# Designing a minibinder for the copper chaperone CopZ

The surface this binder covers on CopZ, a copper chaperone from an unclassified Massilia, consists of one face of a helix, a short stretch of strand and the neighbouring loops. The binder has 94 residues and meets this surface mainly with its helices 3 and 4. All structures and binding outcomes here are computed, not measured.

Target sequence: MIHHSLQLASVLDVAGVIKVMDALRAVPGVDAVEAVSGERVVEVRFDQNRTSPQELGTVLARSGYPQQATRHAGGSCCGGCGG

Starting binder: SSKSDSIDEEKVEEVAEKVAELIGDMLDKGVSEDEAVEAVKDFIKDSDLPEKVKKLLLEIAKEFYKMAKRNGLSRERFERLFTNNFKGAFKNLS

Every swap is in the binder. Each mutant is built on and compared with the current lead, initially the starting design.

## M67L

Problem: What happens when leucine replaces methionine in helix 3?

Solution: Predicted binding is unchanged, and the lead stays. Met67 packs against target Met21, while Leu67 contacts both Met21 and Ile18. Either greasy side chain seems to suit this hydrophobic patch.

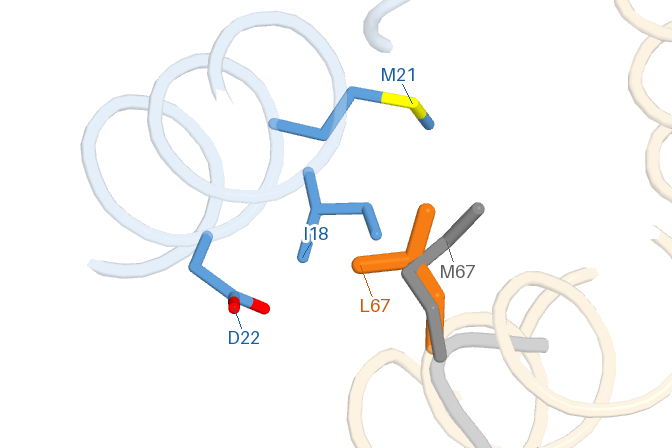
M67L beside target Ile18, Met21 and Asp22, with the old side chain gray, the new one orange and target residues blue. Throughout, dashed lines are the polar contacts of just the one model drawn; the discussion ignores those that don't recur across predictions.

## N71Q

Problem: How does a longer amide fare in helix 3?

Solution: The mutant ranks higher and becomes the current lead. Like Asn71, Gln71 hydrogen-bonds to target Asp22 and rests against Arg25, but a backbone hydrogen bond to Arg25 disappears. These contacts do not explain the gain.

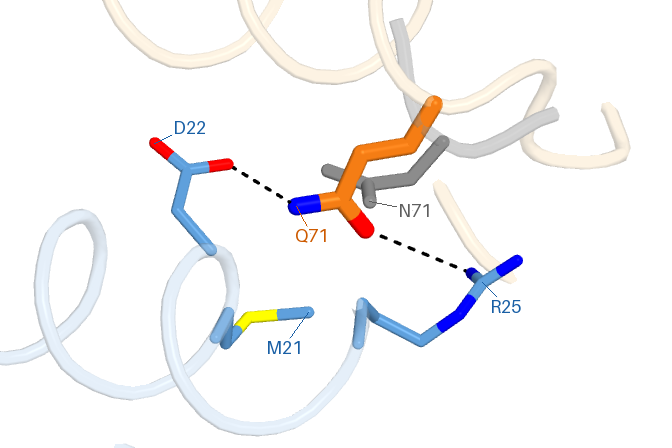
N71Q with target Met21, Asp22 and Arg25.

## Q71R + R80E

Problem: What follows from adding a positive charge in helix 3 and reversing one in helix 4?

Solution: The modelled interaction gets weaker, so neither swap is kept. Arg71 forms a salt bridge with target Asp22 but sits near the positive Arg25. Glu80 faces target Glu34, replacing a salt bridge with like charges. Either repulsion could be responsible.

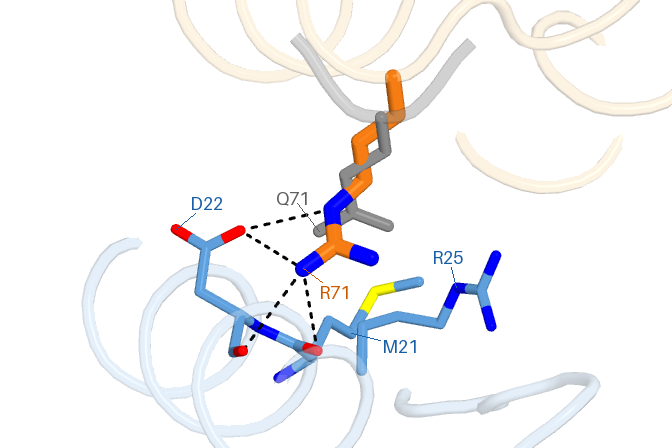
Q71R with target Met21, Asp22 and Arg25.

## D42R + M67L

Problem: What if Leu67 comes with a charge reversal in helix 2?

Solution: Predicted binding is improved, and both swaps enter the lead. Position 42 has no stable target contact before or after. Leu67 holds target Met21 but drops the Ile18 contact that methionine makes in this background. The contacts offer no explanation, and since M67L was neutral only before Gln71 arrived, neither swap can be singled out.

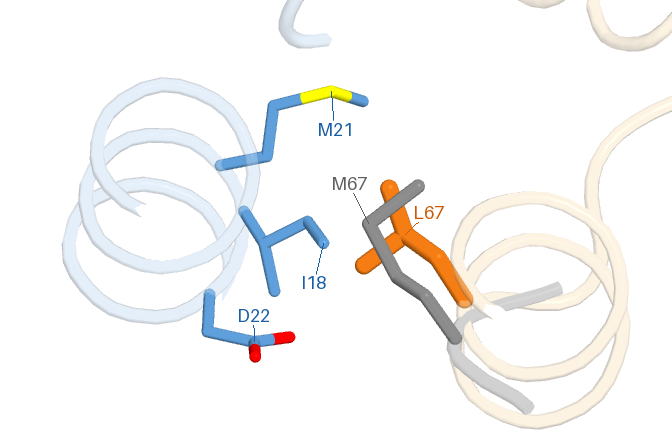
M67L with target Ile18, Met21 and Asp22.

## R70N + R80N

Problem: How do asparagines compare with arginines in helices 3 and 4?

Solution: This mutant ranks lower and is set aside. Arg70 pairs with target Asp22 and Arg80 with target Glu34, whereas the short, neutral asparagines hold neither. Binder Gln71 also loses its hydrogen bond to Asp22. These acids probably favor long, positive partners.

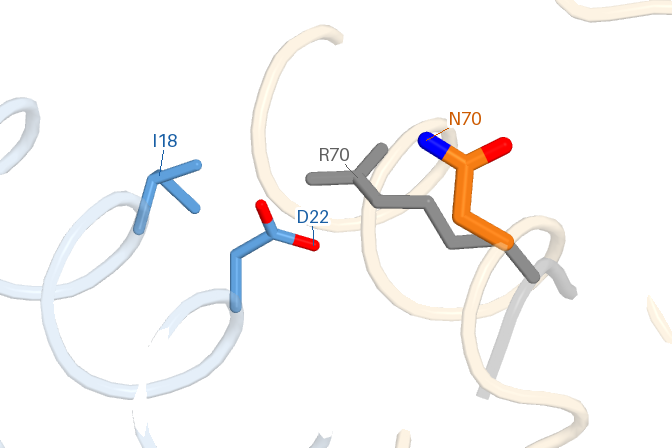
R70N with target Ile18 and Asp22.

## L67Y + R77I

Problem: What do a tyrosine in helix 3 and an isoleucine in helix 4 do together?

Solution: The pair is predicted to be damaging and is dropped. Tyr67 spreads beyond target Met21 to Ile18 and Asp22, while binder Gln71 loses a hydrogen bond to the Met21 backbone. Ile77 gives up the salt bridge to target Glu34 with nothing in its place. Crowding at 67 or lost contact at 77 could explain the decline.

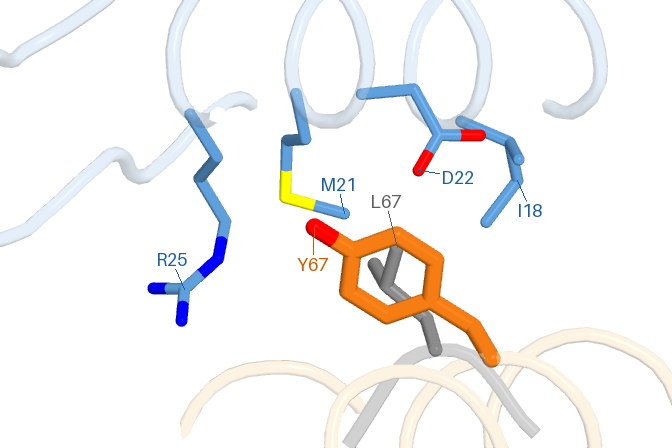
L67Y with target Ile18, Met21, Asp22 and Arg25.

## N85S + N92Q

Problem: What comes of shortening one polar side chain in helix 4 and lengthening another?

Solution: Predicted binding is reduced, so the lead stands. Asn85 hydrogen-bonds to the backbone of target Ala35 and Ser37 and packs against Val36. Ser85 keeps only the Ala35 bond, probably for lack of reach. Gln92 brushes more of the target's loops than Asn92, but neither makes firm contact.

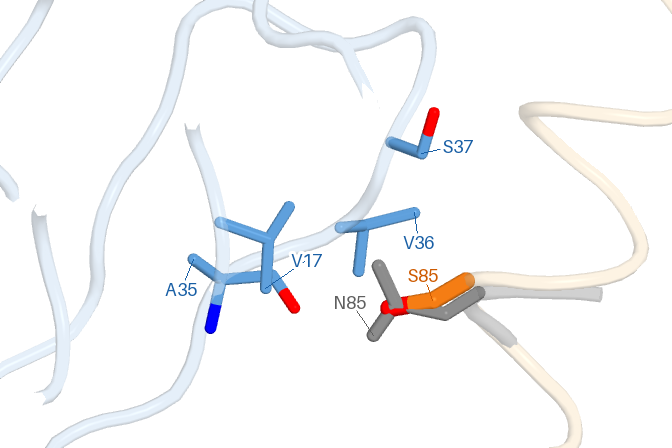
N85S with target Val17, Ala35, Val36 and Ser37.

## D28E + V40A

Problem: Do these swaps in helices 1 and 2 matter?

Solution: They are predicted to be neutral and are not adopted. Neither position holds a steady target contact, with either the old or the new side chain.

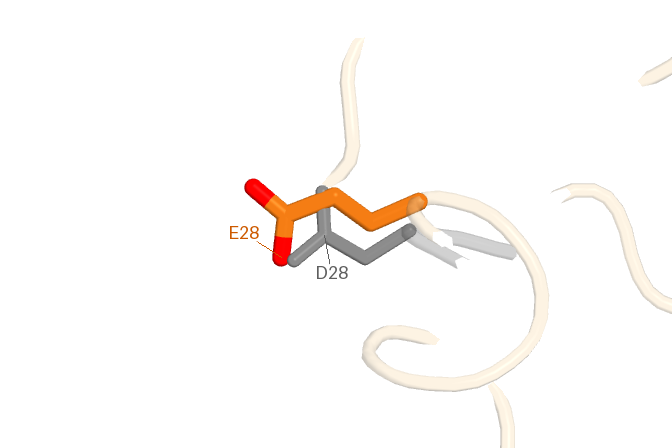
D28E, with no target residue close enough to draw.

## I60V + N92M

Problem: What about a smaller side chain in helix 3 and a greasier one in helix 4?

Solution: The modelled interaction gets stronger, making this the current lead. Val60 only grazes target Val14, which Ile60 packs against. Met92 settles against target Asp13 and Gly38, where Asn92 merely skims Gly38. That new packing is a plausible cause, though the swaps are not tested separately.

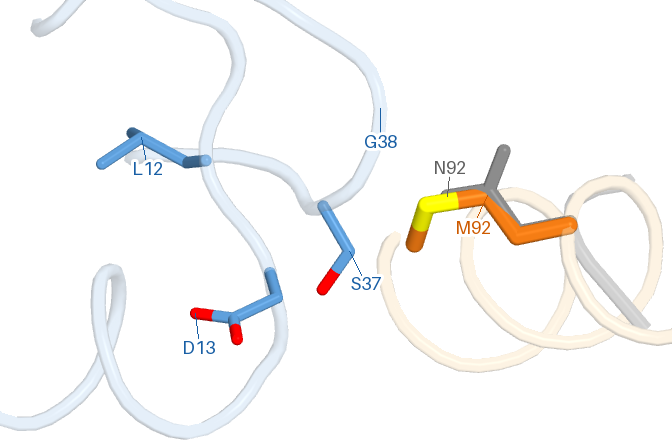
N92M with target Leu12, Asp13, Ser37 and Gly38.

## F64V + R70E

Problem: How does helix 3 respond to losing a ring and reversing a charge?

Solution: The mutant ranks far lower and is discarded. It has no reliable modelled pose, so only the old contacts can guide us. Phe64 covers target Val17 and Ile18, and Arg70 pairs with target Asp22. Valine might leave a gap, and glutamate might repel the aspartate.

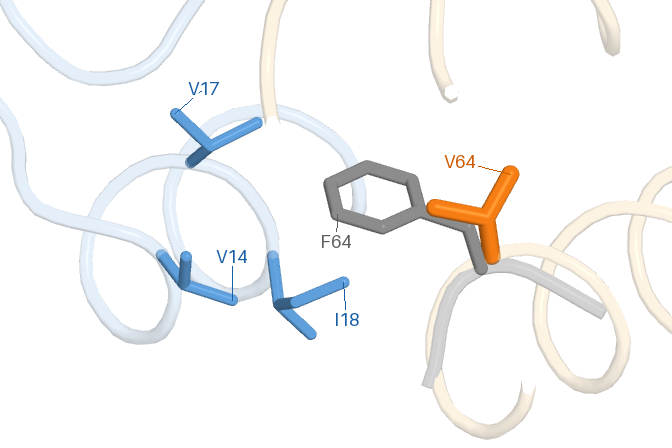
F64V laid onto the earlier design's pose, with target Val14, Val17 and Ile18.

## F64L + N85L

Problem: What happens with leucine at these positions in helices 3 and 4?

Solution: The combination is predicted to be strongly deleterious and is not kept. Again the model cannot place the binder with confidence. Leu64 lacks the ring that covers target Val17 and Ile18, and Leu85's side chain cannot reproduce the hydrogen bonds to target Ala35 and Ser37. Either loss might suffice.

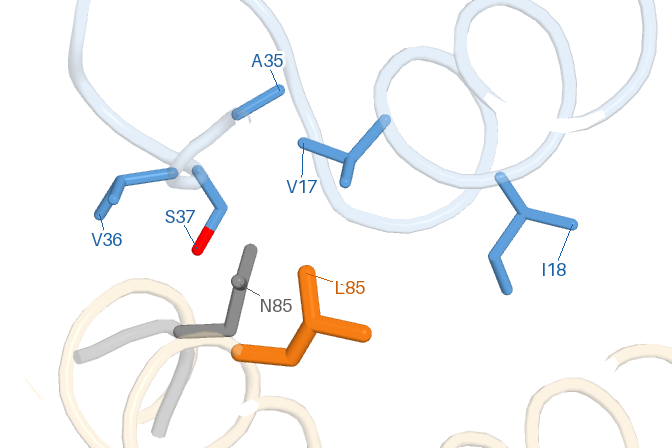
N85L with target Val17, Ile18, Ala35, Val36 and Ser37.

## R77F

Problem: What does trading a charge for an aromatic ring do in helix 4?

Solution: The swap is predicted to be advantageous and joins the lead. Arg77's salt bridge with target Glu34 gives way to Phe77 packing against the same residue. Binder Arg80 still pairs with that charge, so a broad ring may add more than another arginine. Isoleucine made no steady contact here, suggesting that shape matters as well as greasiness.

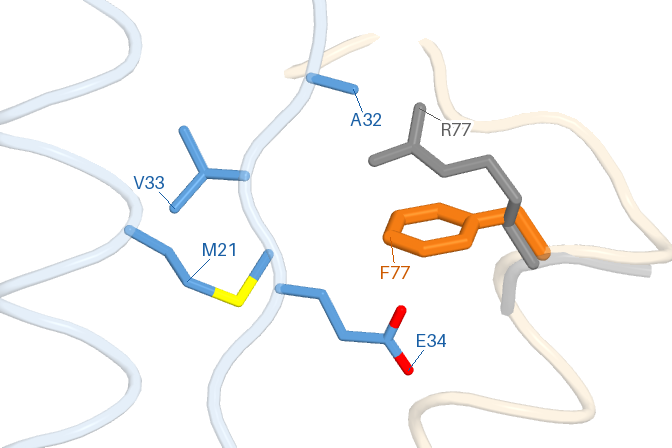
R77F with target Met21, Ala32, Val33 and Glu34.

## F43M

Problem: Does removing a ring from helix 2 change anything?

Solution: The mutant ranks about level, and Phe43 stays. Neither phenylalanine nor methionine engages the target from here.

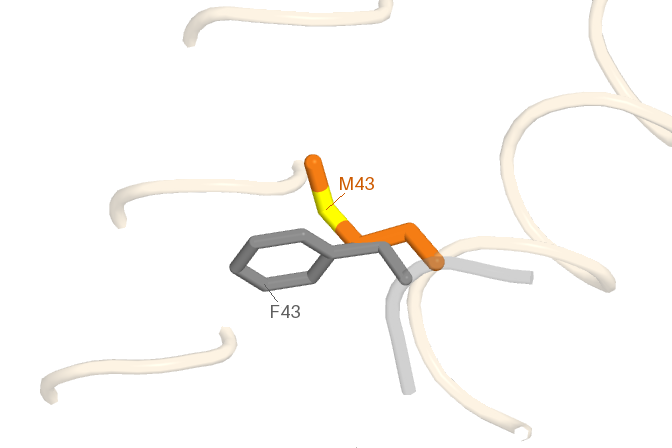
F43M, with no target residue near enough to show.

## G88R

Problem: What happens when arginine replaces a glycine in helix 4?

Solution: Predicted binding is sharply reduced, and Gly88 remains. Glycine lies lightly against target Ser37 and Gly38. Arg88 gains packing on target Val36 and a salt bridge with Glu39, but binder Met92 loses Gly38. The bulk probably disturbs a close fit against the loop, which the new contacts cannot repay.

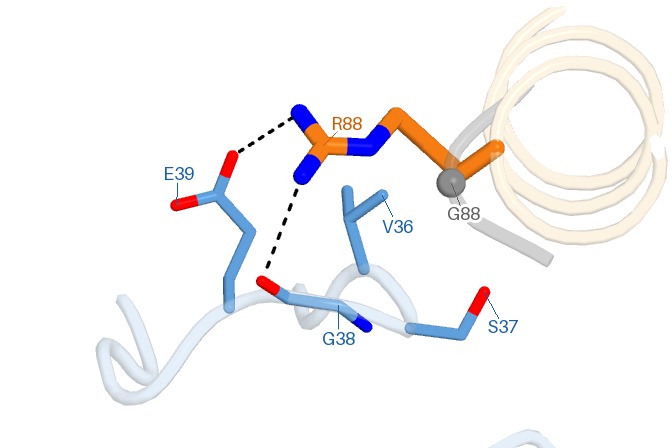
G88R with target Val36, Ser37, Gly38 and Glu39.

## K55E + E63A

Problem: How do a charge reversal and a truncation in helix 3 fare?

Solution: They are predicted to be tolerated, leaving the lead as it is. Position 55 makes no lasting target contact either way. Ala63 packs against target Ile18 as Glu63 does, so the carboxylate appears dispensable.

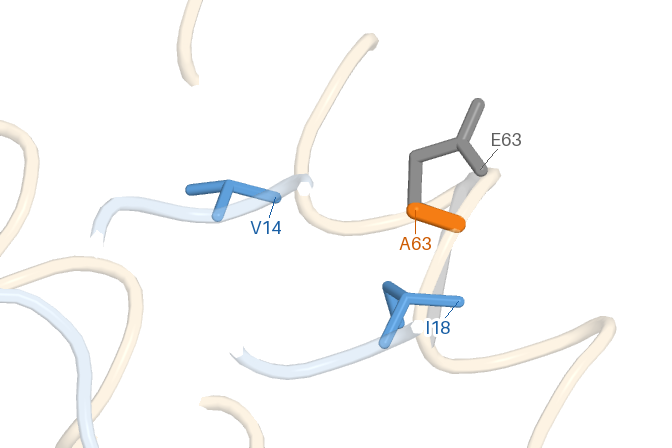
E63A with target Val14 and Ile18.

## L81P + N84D

Problem: What do a proline and an aspartate do within helix 4?

Solution: The modelled interaction gets much weaker, and both are dropped. Leu81 packs against target Met21 and Asn84 against target Val36, but their replacements only graze them. Binder Phe77 shifts from Glu34 to Met21, and Phe64 loses Val17. Proline may distort the helix, although the aspartate could also contribute.

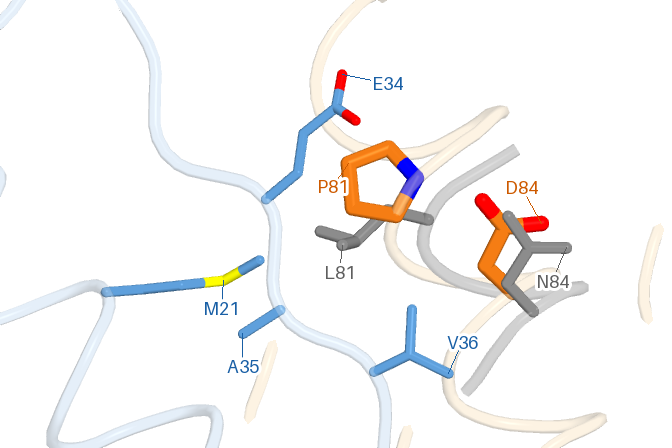
L81P and N84D with target Met21, Glu34, Ala35 and Val36.

## F77R + R80A

Problem: What if helix 4 carries its arginine at 77 instead of 80?

Solution: The mutant ranks lower, so the lead is retained. Both the Phe77 packing and the Arg80 salt bridge to target Glu34 vanish. Arg77 now lies near the like-charged target Arg45, and Ala80 holds nothing. The two arginine positions do not appear interchangeable.

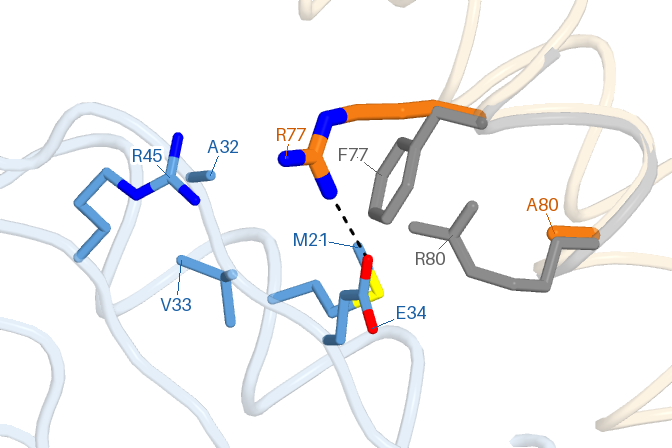
F77R and R80A with target Met21, Ala32, Val33, Glu34 and Arg45.

## E13M + L73M

Problem: What is the effect of methionines in helix 1 and the loop after helix 3?

Solution: Predicted binding is essentially unchanged, and neither is carried forward. Position 13 has no steady target contact as either residue. Met73 just brushes target Met21, adding little over Leu73, which has no stable contact in the current lead.

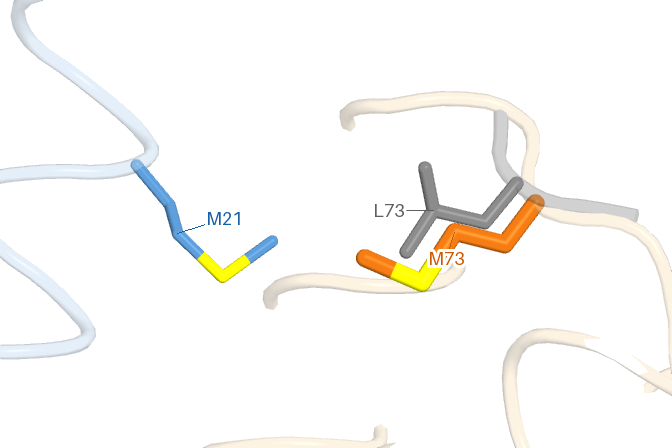
L73M with target Met21.

## The overall best design

The best design carries D42R + I60V + M67L + N71Q + R77F + N92M. It ranks far higher than the start, with a confidently predicted interface.

Final binder: SSKSDSIDEEKVEEVAEKVAELIGDMLDKGVSEDEAVEAVKRFIKDSDLPEKVKKLLLEVAKEFYKLAKRQGLSREFFERLFTNNFKGAFKMLS

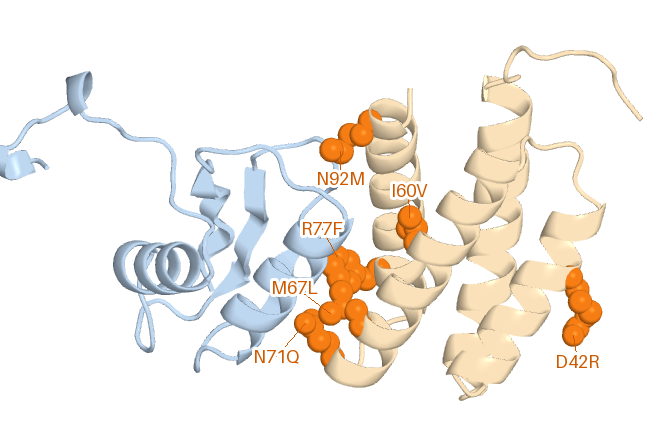
The final complex, with the target pale blue, the binder pale orange and side chains that differ from the start as orange spheres.

## What CopZ wants from a binder

The predictions favor hydrophobic cover for the target helix: Phe64 over Val17 and Ile18, Leu67 or methionine at Ile18 and Met21, and Leu81 against Met21. Around that patch, they favor Arg70 and the neutral amide of Gln71 at target Asp22, and Phe77 beside Arg80 at target Glu34. Along the target's loops, they favor Asn84 against Val36, Asn85 bonding to Ala35 and Ser37, a tiny residue at 88, and Met92 against Asp13 and Gly38.

They disfavor bulk at binder position 88, smaller side chains at 64, loss of the amide at 85, proline at 81, and like charges facing the target's acids or arginines. Most of these preferences are inferred from paired swaps, and only Gln71, Phe77 and Gly88 are favored in single-swap comparisons.